# Shaping a nanobody interface against a RelE/ParE family toxin

The target is a type II toxin-antitoxin system RelE/ParE family toxin from a Chloroflexota bacterium.

Target sequence: MSYRLGISSSAEREMRALSKDILQRIHQRISRLQEQPFAAGTRKLAGGSGYRVRVGDYRIIYVVDQADPAVTIVHVRHRREAYR

Starting nanobody, numbered sequentially along its chain: QVQLVESGGGLVQAGGSLRLSCAVSGRTSNIKAMGWFRQAPGKEREFVATINWSIGLTLYADSVKGRFTISRDTAKNMVFLQMNSLKIEDTALYYCAVGEGGDYWHTNAKRGYDYWGQGTQVTVSS

Here is the predicted structure of the unmutated complex.
């Protein structure tokens, strides 16, 4: 089953600021999340339906609605900023 | 309003290539995604490819992965579909679509796309 993919305005803005190399790697990871949002390397965030995966020094923060089904990319942040 | 005009369709032999173009005119400041969909006779309109307008993230239907490439020219408000290694089953009316909605870009023809072109016919012969 393939999830619908959404990208928040915040995530789009954050991704526009990334170098081409990092953006390409994040793009590939997002495509995998659409197919397997809970695959190895995902980590559930406290306090809700939020999840994260690592891509280099960055985190992709997303939510999953299994009933839709949908994956929404909420943030793409450097690891030092992910919890602030 | 937004208007969409597709071009580049035609008759091609199996194994051949075509490049579809879609020009967007009117109010273009709110484009969030553009996509290509297709409809063969007697079938539902199906997803082919989509591209997020601001960051260029692409998604493809499994049936076209590795053969088709969606691209965009944001300065000209155009989207393209390069179709290689065409098969008879790729024969369809191909539609360009624009989504202006919210936080989503979608693979579903019934959601997330607000304006549609009239379509351009692609016919693949043996």
């Amino acid at each position: 089953m393939s999830y619908r993919l959404g990208i928040s305005s915040s995530a789009e803005r954050e991704m526009r600021a990334l170098s081409k190399d990092i953006l390409q790697r994040i793009h590939q990871r997002i495509s995998r999340l659409q197919e397997q949002p809970f695959a190895a390397g995902t980590r559930k965030l406290a306090g809700g339906s939020g999840y994260r995966v690592r891509v280099g020094d960055y985190r992709i923060i997303y939510v999953v609605d299994q009933a839709d089904p949908a994956v929404t990319i909420v943030h793409v942040r450097h690891r030092r900023e992910a919890y602030r | 309003q937004v208007q969409l005009v597709e071009s580049g369709g035609g008759l091609v032999q199996a194994g051949g290539s075509l490049r579809l173009s879609c020009a967007v005119s009117g109010r273009t400041s709110n484009i969030k995604a553009m996509g290509w969909f297709r409809q063969a006779p007697g079938k539902e309109r199906e997803f082919v490819a989509t591209i997020n307008w601001s960051i260029g993230l692409t998604l493809y239907a499994d049936s076209v992965k590795g053969r088709f490439t969606i691209s965009r020219d944001t300065a000209k408000n155009m989207v393209f579909l390069q179709m290689n290694s065409l098969k008879i089953e790729d024969t369809a009316l191909y539609y360009c679509a624009v989504g202006e909605g919210g936080d989503y870009w979608h693979t579903n023809a019934k959601r997330g796309y607000d304006y549609w072109g009239q379509g351009t016919q692609v016919t693949v012969s043996s």

Every structure and outcome here comes from computation, with no affinity measured.

## The CDR2 and CDR3 loops

Step 1 changes D to L at position 103 in CDR3, which is predicted to make binding no different. Neither version docks convincingly, so there are no reliable contacts to compare. The starting design remains the current lead.

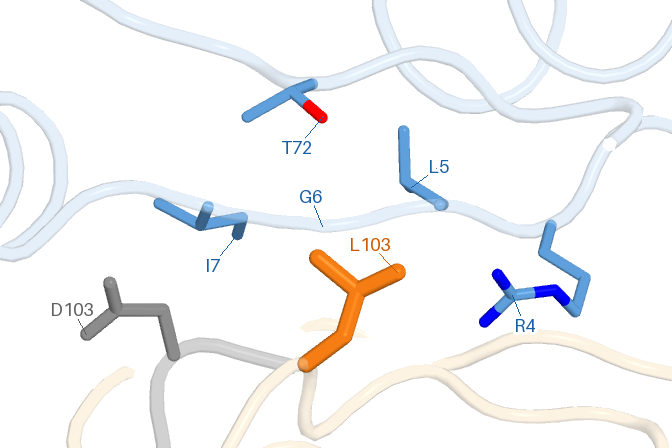
D to L at position 103 near target R4, L5, G6 and I7, with the old binder overlaid on the new pose, the old side chain gray, the new one orange and target residues blue. Dashes in these pictures mark polar contacts in a single prediction; the discussion ignores those that don't recur across predictions.

In step 2, the binder bearing L to S at position 57 in CDR2 is expected to stick less well than the current lead. Both placements are uncertain, so contacts cannot explain the decline. L57 stays.

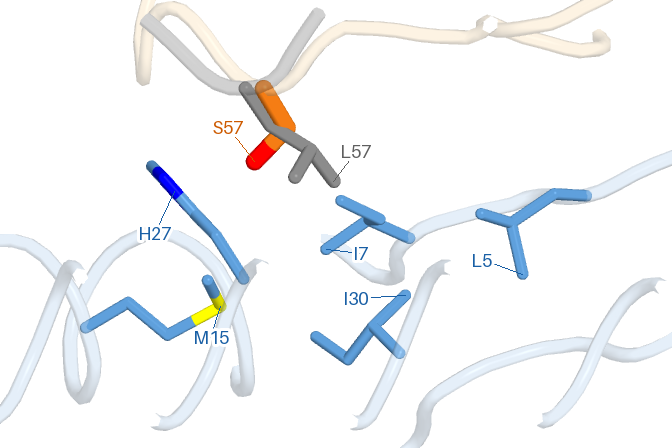
L to S at position 57, with target L5, I7, H27 and I30.

Step 3, Y to I at position 104 in CDR3, seems to leave modelled complex formation unaffected. The binder still has no dependable placement, and the mutation is dropped.

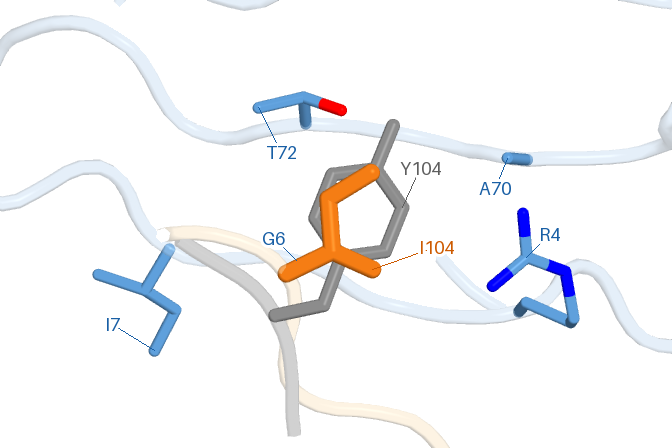
Y to I at position 104, with target R4, G6, I7 and T72.

## The target's strand and neighboring helix

After step 4, K to R at position 32 in CDR1, the binder shows a predicted gain in affinity. A credible complex appears, with R32 hydrogen bonding to the backbone of target I7 and forming a salt bridge with target E12. Both side chains are positive, but arginine's broad guanidinium group may be better able to bridge strand and helix. This becomes the current lead.

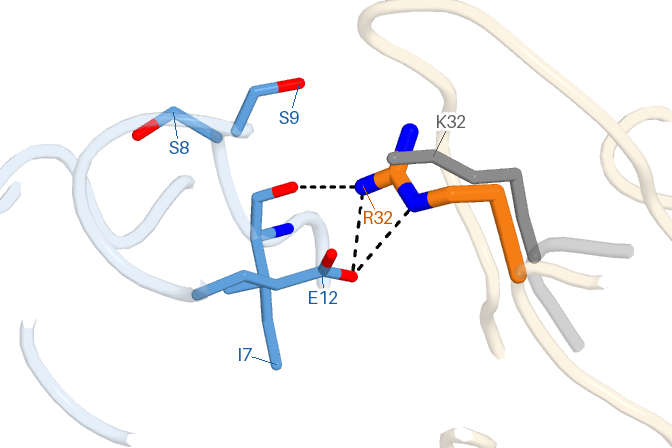
K to R at position 32, with target I7, S8, S9 and E12.

Step 5 combines N to D at position 30, I to V at 55, H to I at 106 and T to L at 107, which on this prediction would make binding stronger. Binder position 30 stays free of lasting contacts, V55 still rests against target M15 and R16, and position 106 shifts from target I7 to R4. L107 keeps its predecessor's contact with target L5, adds a backbone-to-backbone hydrogen bond there, and reaches I7. Meanwhile, binder R32 trades its hydrogen bond to target I7 for one to S9. Closer strand pairing may help, though no mutation is tested alone. All are carried forward.

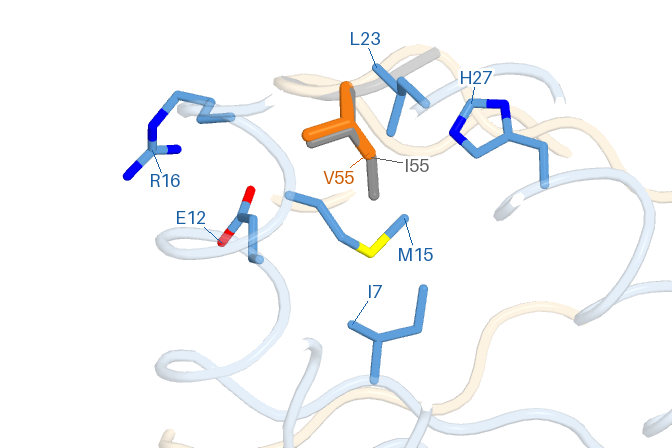
I to V at position 55, with target E12, M15, R16 and H27.

In step 6, the binder bearing W to I at position 105 is predicted to stick far better than the current lead. The backbone bond to target I7 survives, while tryptophan's contact with E12 goes. Binder R32 regains the target's I7 backbone and settles against E12, although hydrogen bonds from R32 and G102 to target S9, and from S54 to E12, are lost. The bulky ring may have crowded R32, and branched isoleucine also suits an extended backbone. I105 is kept.

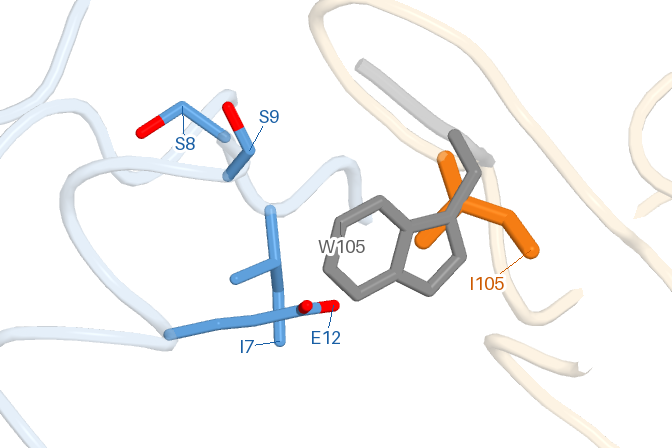
W to I at position 105, with target I7, S8, S9 and E12.

Step 7 brings G to D at position 102, A to L at 109 and R to L at 111, and seems to strongly disfavor complex formation in the model. Position 102 still only grazes target S9, and 109 still meets R4. Leucine at 111 escapes possible repulsion from target R4 but gives up the salt bridge with D68. That loss may contribute, despite new contacts from binder D62 to target S2 and from L107 to L5. The set is discarded.

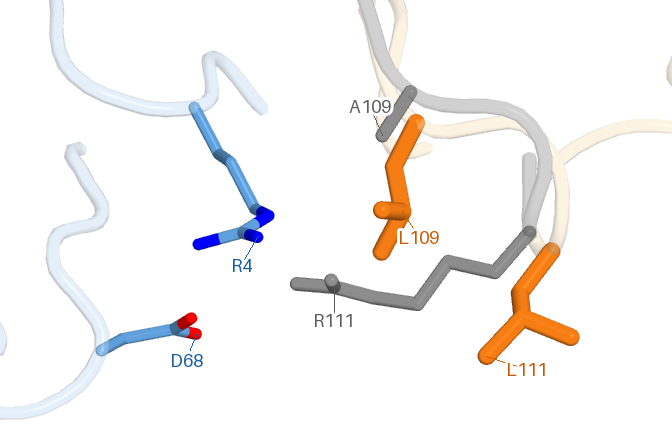
A to L at position 109 and R to L at 111, with target R4 and D68.

After step 8, with L to K at position 57, T to Y at 58, I to R at 105 and L to V at 107, predicted affinity falls sharply. Previously, binder L57 lay against target I7, H27 and I30, T58 brushed S31, and I105 and L107 paired with the target's strand. Now no trustworthy complex forms. Placing charges beside a largely hydrophobic patch is a plausible cause, but the mutations cannot be separated. The current lead stands.

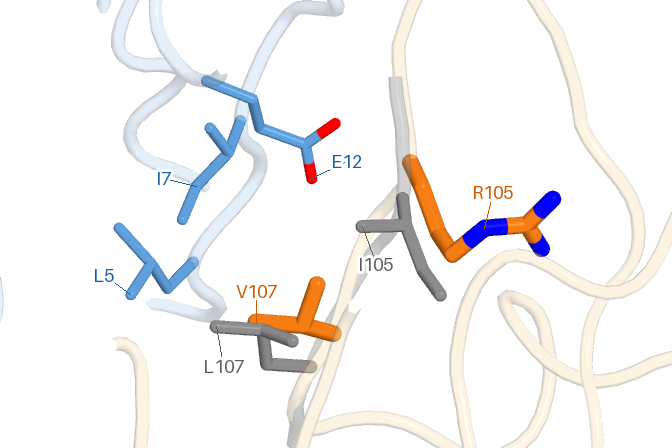
I to R at position 105 and L to V at 107, with target L5, I7 and E12.

Step 9 makes R to Y at position 32, N to S at 52, D to S at 103 and I to F at 105, which on this prediction would make binding much weaker. Positions 103 and 105 keep their backbone bonds. Y32, however, leans on target S9 in place of arginine's links to I7 and E12, and S52 loses asparagine's hydrogen bond to E12. Binder S54 gains a bond to E12, apparently too little to compensate. None is retained.

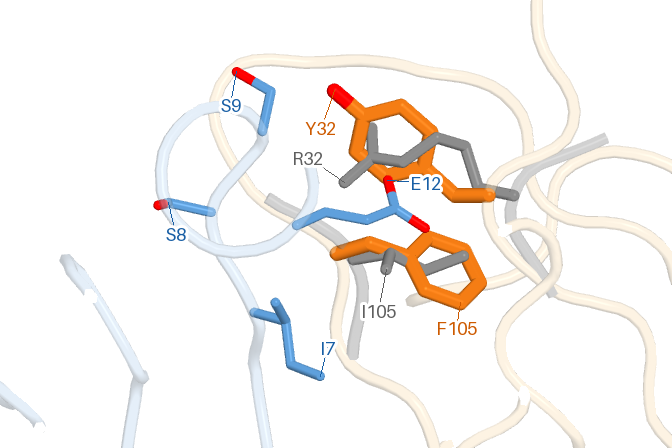
R to Y at position 32 and I to F at 105, with target I7, S8, S9 and E12.

## Around the target's S8, S9 and E12

In step 10, the binder bearing D to E at position 103 is expected to stick about as well as the current lead. Either residue bonds to target S9 backbone to backbone, which probably explains why side-chain length matters little. D103 stays.

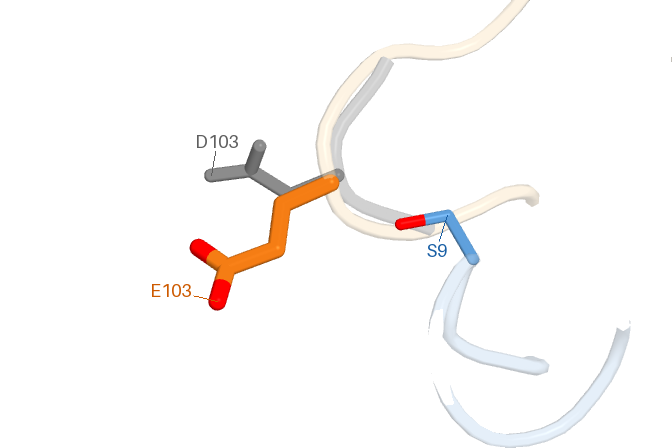
D to E at position 103, with target S9.

Step 11, N to D at position 52 in CDR2, appears to leave predicted complex formation unchanged. A hydrogen bond to target E12 gives way to close contact between like charges. One might expect a penalty, and the contacts do not explain its absence. N52 remains.

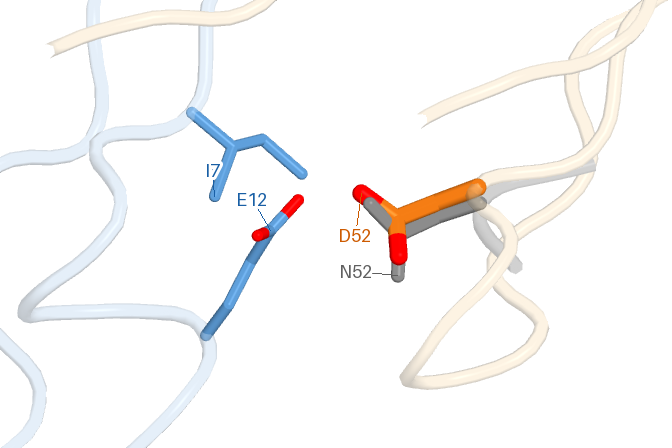
N to D at position 52, with target I7 and E12.

After step 12, with M to V at position 34, T to K at 58 and Y to V at 104, computed affinity rises. Position 34 makes no lasting target contact, and 58 still just skims target S31. Where tyrosine touched only target S8, V104 nestles against G6, S8 and T72. Nearby, binder S54 moves its packing from target R16 to E12, and R32 lies less snugly against E12. Compact valine may fit the strand surface better, but the gain belongs to the whole set, which becomes the current lead.

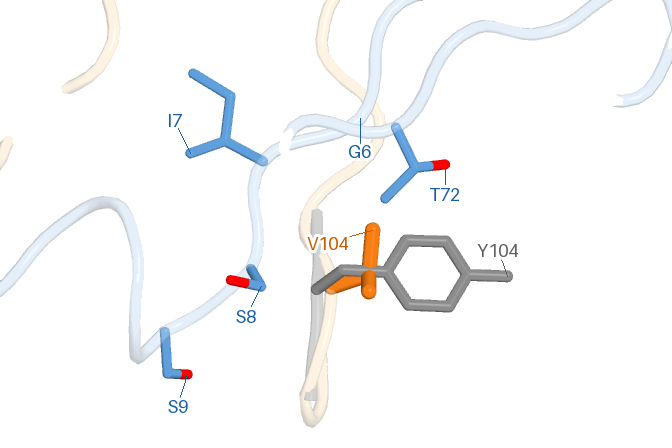
Y to V at position 104, with target G6, S8 and T72.

Step 13 introduces R to I at position 32, G to L at 56, L to M at 57 and I to T at 105, which would make predicted binding far weaker. I32 touches target E12 but can supply neither the salt bridge nor the hydrogen bond to I7. T105 keeps its backbone bond but no longer packs against target I7, and L56 loses glycine's faint contact with H27. M57 adds target I30 to its contact with H27, while binder S54 and V55 loosen from E12. Several losses could contribute, and the set is dropped.

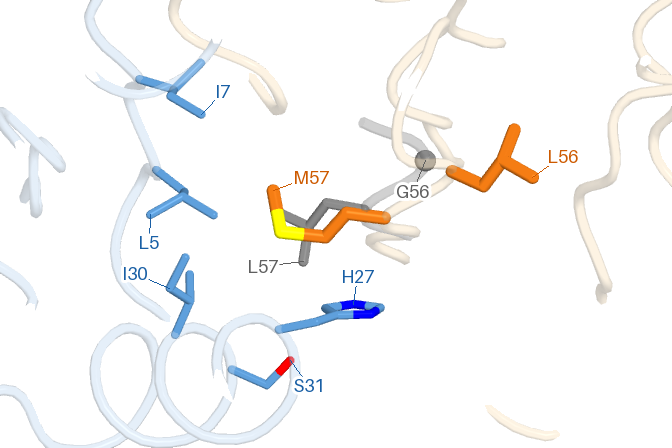
L to M at position 57 and G to L at 56, with target H27, I30 and S31.

## The flanks of CDR1 and CDR3

In step 14, the binder bearing K to V at position 110 is modelled to stick about as well as the current lead. Neither side chain consistently engages the target, which fits the indifference. K110 stays.

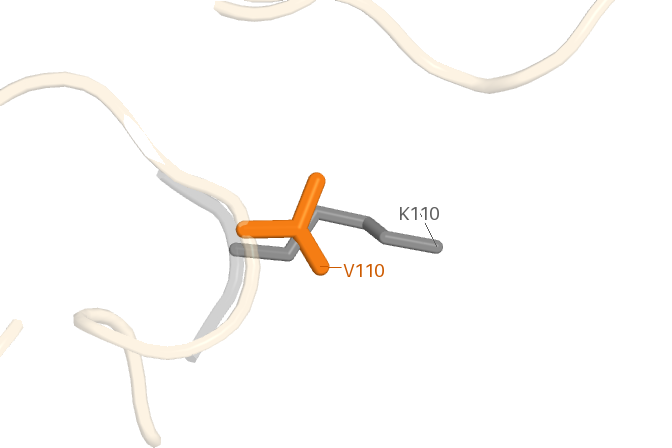
K to V at position 110, with no target residue close enough to draw.

Step 15 combines R to P at position 32, G to A at 102, A to S at 109 and R to K at 111, and seems to heavily disfavor modelled complex formation. Proline loses the bond to target I7 and only brushes E12. A102 drifts from target S9, S109 still meets R4, and K111, though positive, no longer bridges to D68. Losing both arginines' salt bridges is a likely but unisolated cause. The current lead is unchanged.

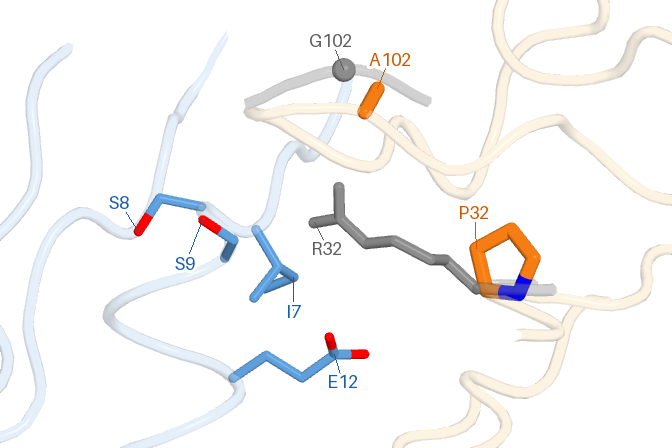
R to P at position 32 and G to A at 102, with target I7, S9 and E12.

After step 16, N to W at position 108, the binder suffers a large predicted loss in affinity. Asparagine hydrogen bonds to the backbone of target Y3 and L5 while lying against R4. Tryptophan covers R4 and L5 but makes neither bond, and binder A109 loses touch with R4. Extra hydrophobic surface apparently cannot replace a small amide matched to the strand's edge. N108 stays.

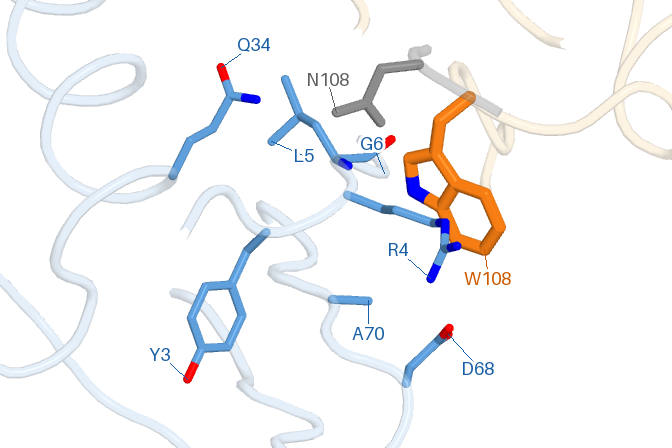
N to W at position 108, with target Y3, R4 and L5.

Step 17, I to T at position 31 in CDR1, would on this prediction make binding no different. Neither residue holds a target contact, and closer packing of binder R32 against target E12 brings no evident benefit. I31 remains.

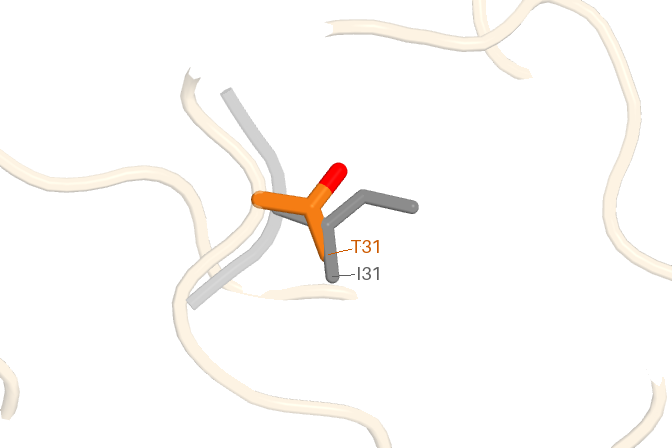
I to T at position 31, with no target residue close enough to draw.

## What this target wants

The best design is the one from step 12, carrying the mutations of steps 4, 5, 6 and 12. It has a confidently modelled interface and far better predicted binding than the start.

Final sequence: QVQLVESGGGLVQAGGSLRLSCAVSGRTSDIRAVGWFRQAPGKEREFVATINWSVGLKLYADSVKGRFTISRDTAKNMVFLQMNSLKIEDTALYYCAVGEGGDVIILNAKRGYDYWGQGTQVTVSS

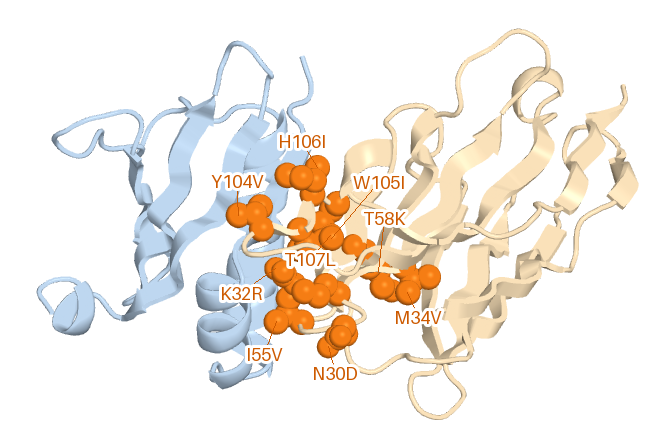
The final complex, with the target pale blue, the binder pale orange and side chains that differ from the start as orange spheres.

The predictions favor a CDR3 that pairs with the target's exposed strand, with binder positions 103, 105 and 107 making backbone bonds to target S9, I7 and L5. Branched hydrophobic side chains suit this stretch, as in V104, I105 and L107, while position 108 favors a small amide that reaches the target's backbone.

They also favor arginine at binder position 32, linking target I7 and E12. In CDR2, V55 and L57 provide nonpolar contact with the target's helices. Binder R111 and framework K65 form salt bridges with target D68 and E35, though their individual value is untested. Positions 31, 52, 103 and 110 tolerate the single substitutions tried.

The clearest thing to avoid is tryptophan at 105 or 108. Replacing R32, I105 or R111 in the later leads also looks risky, although that evidence comes only from combined mutations.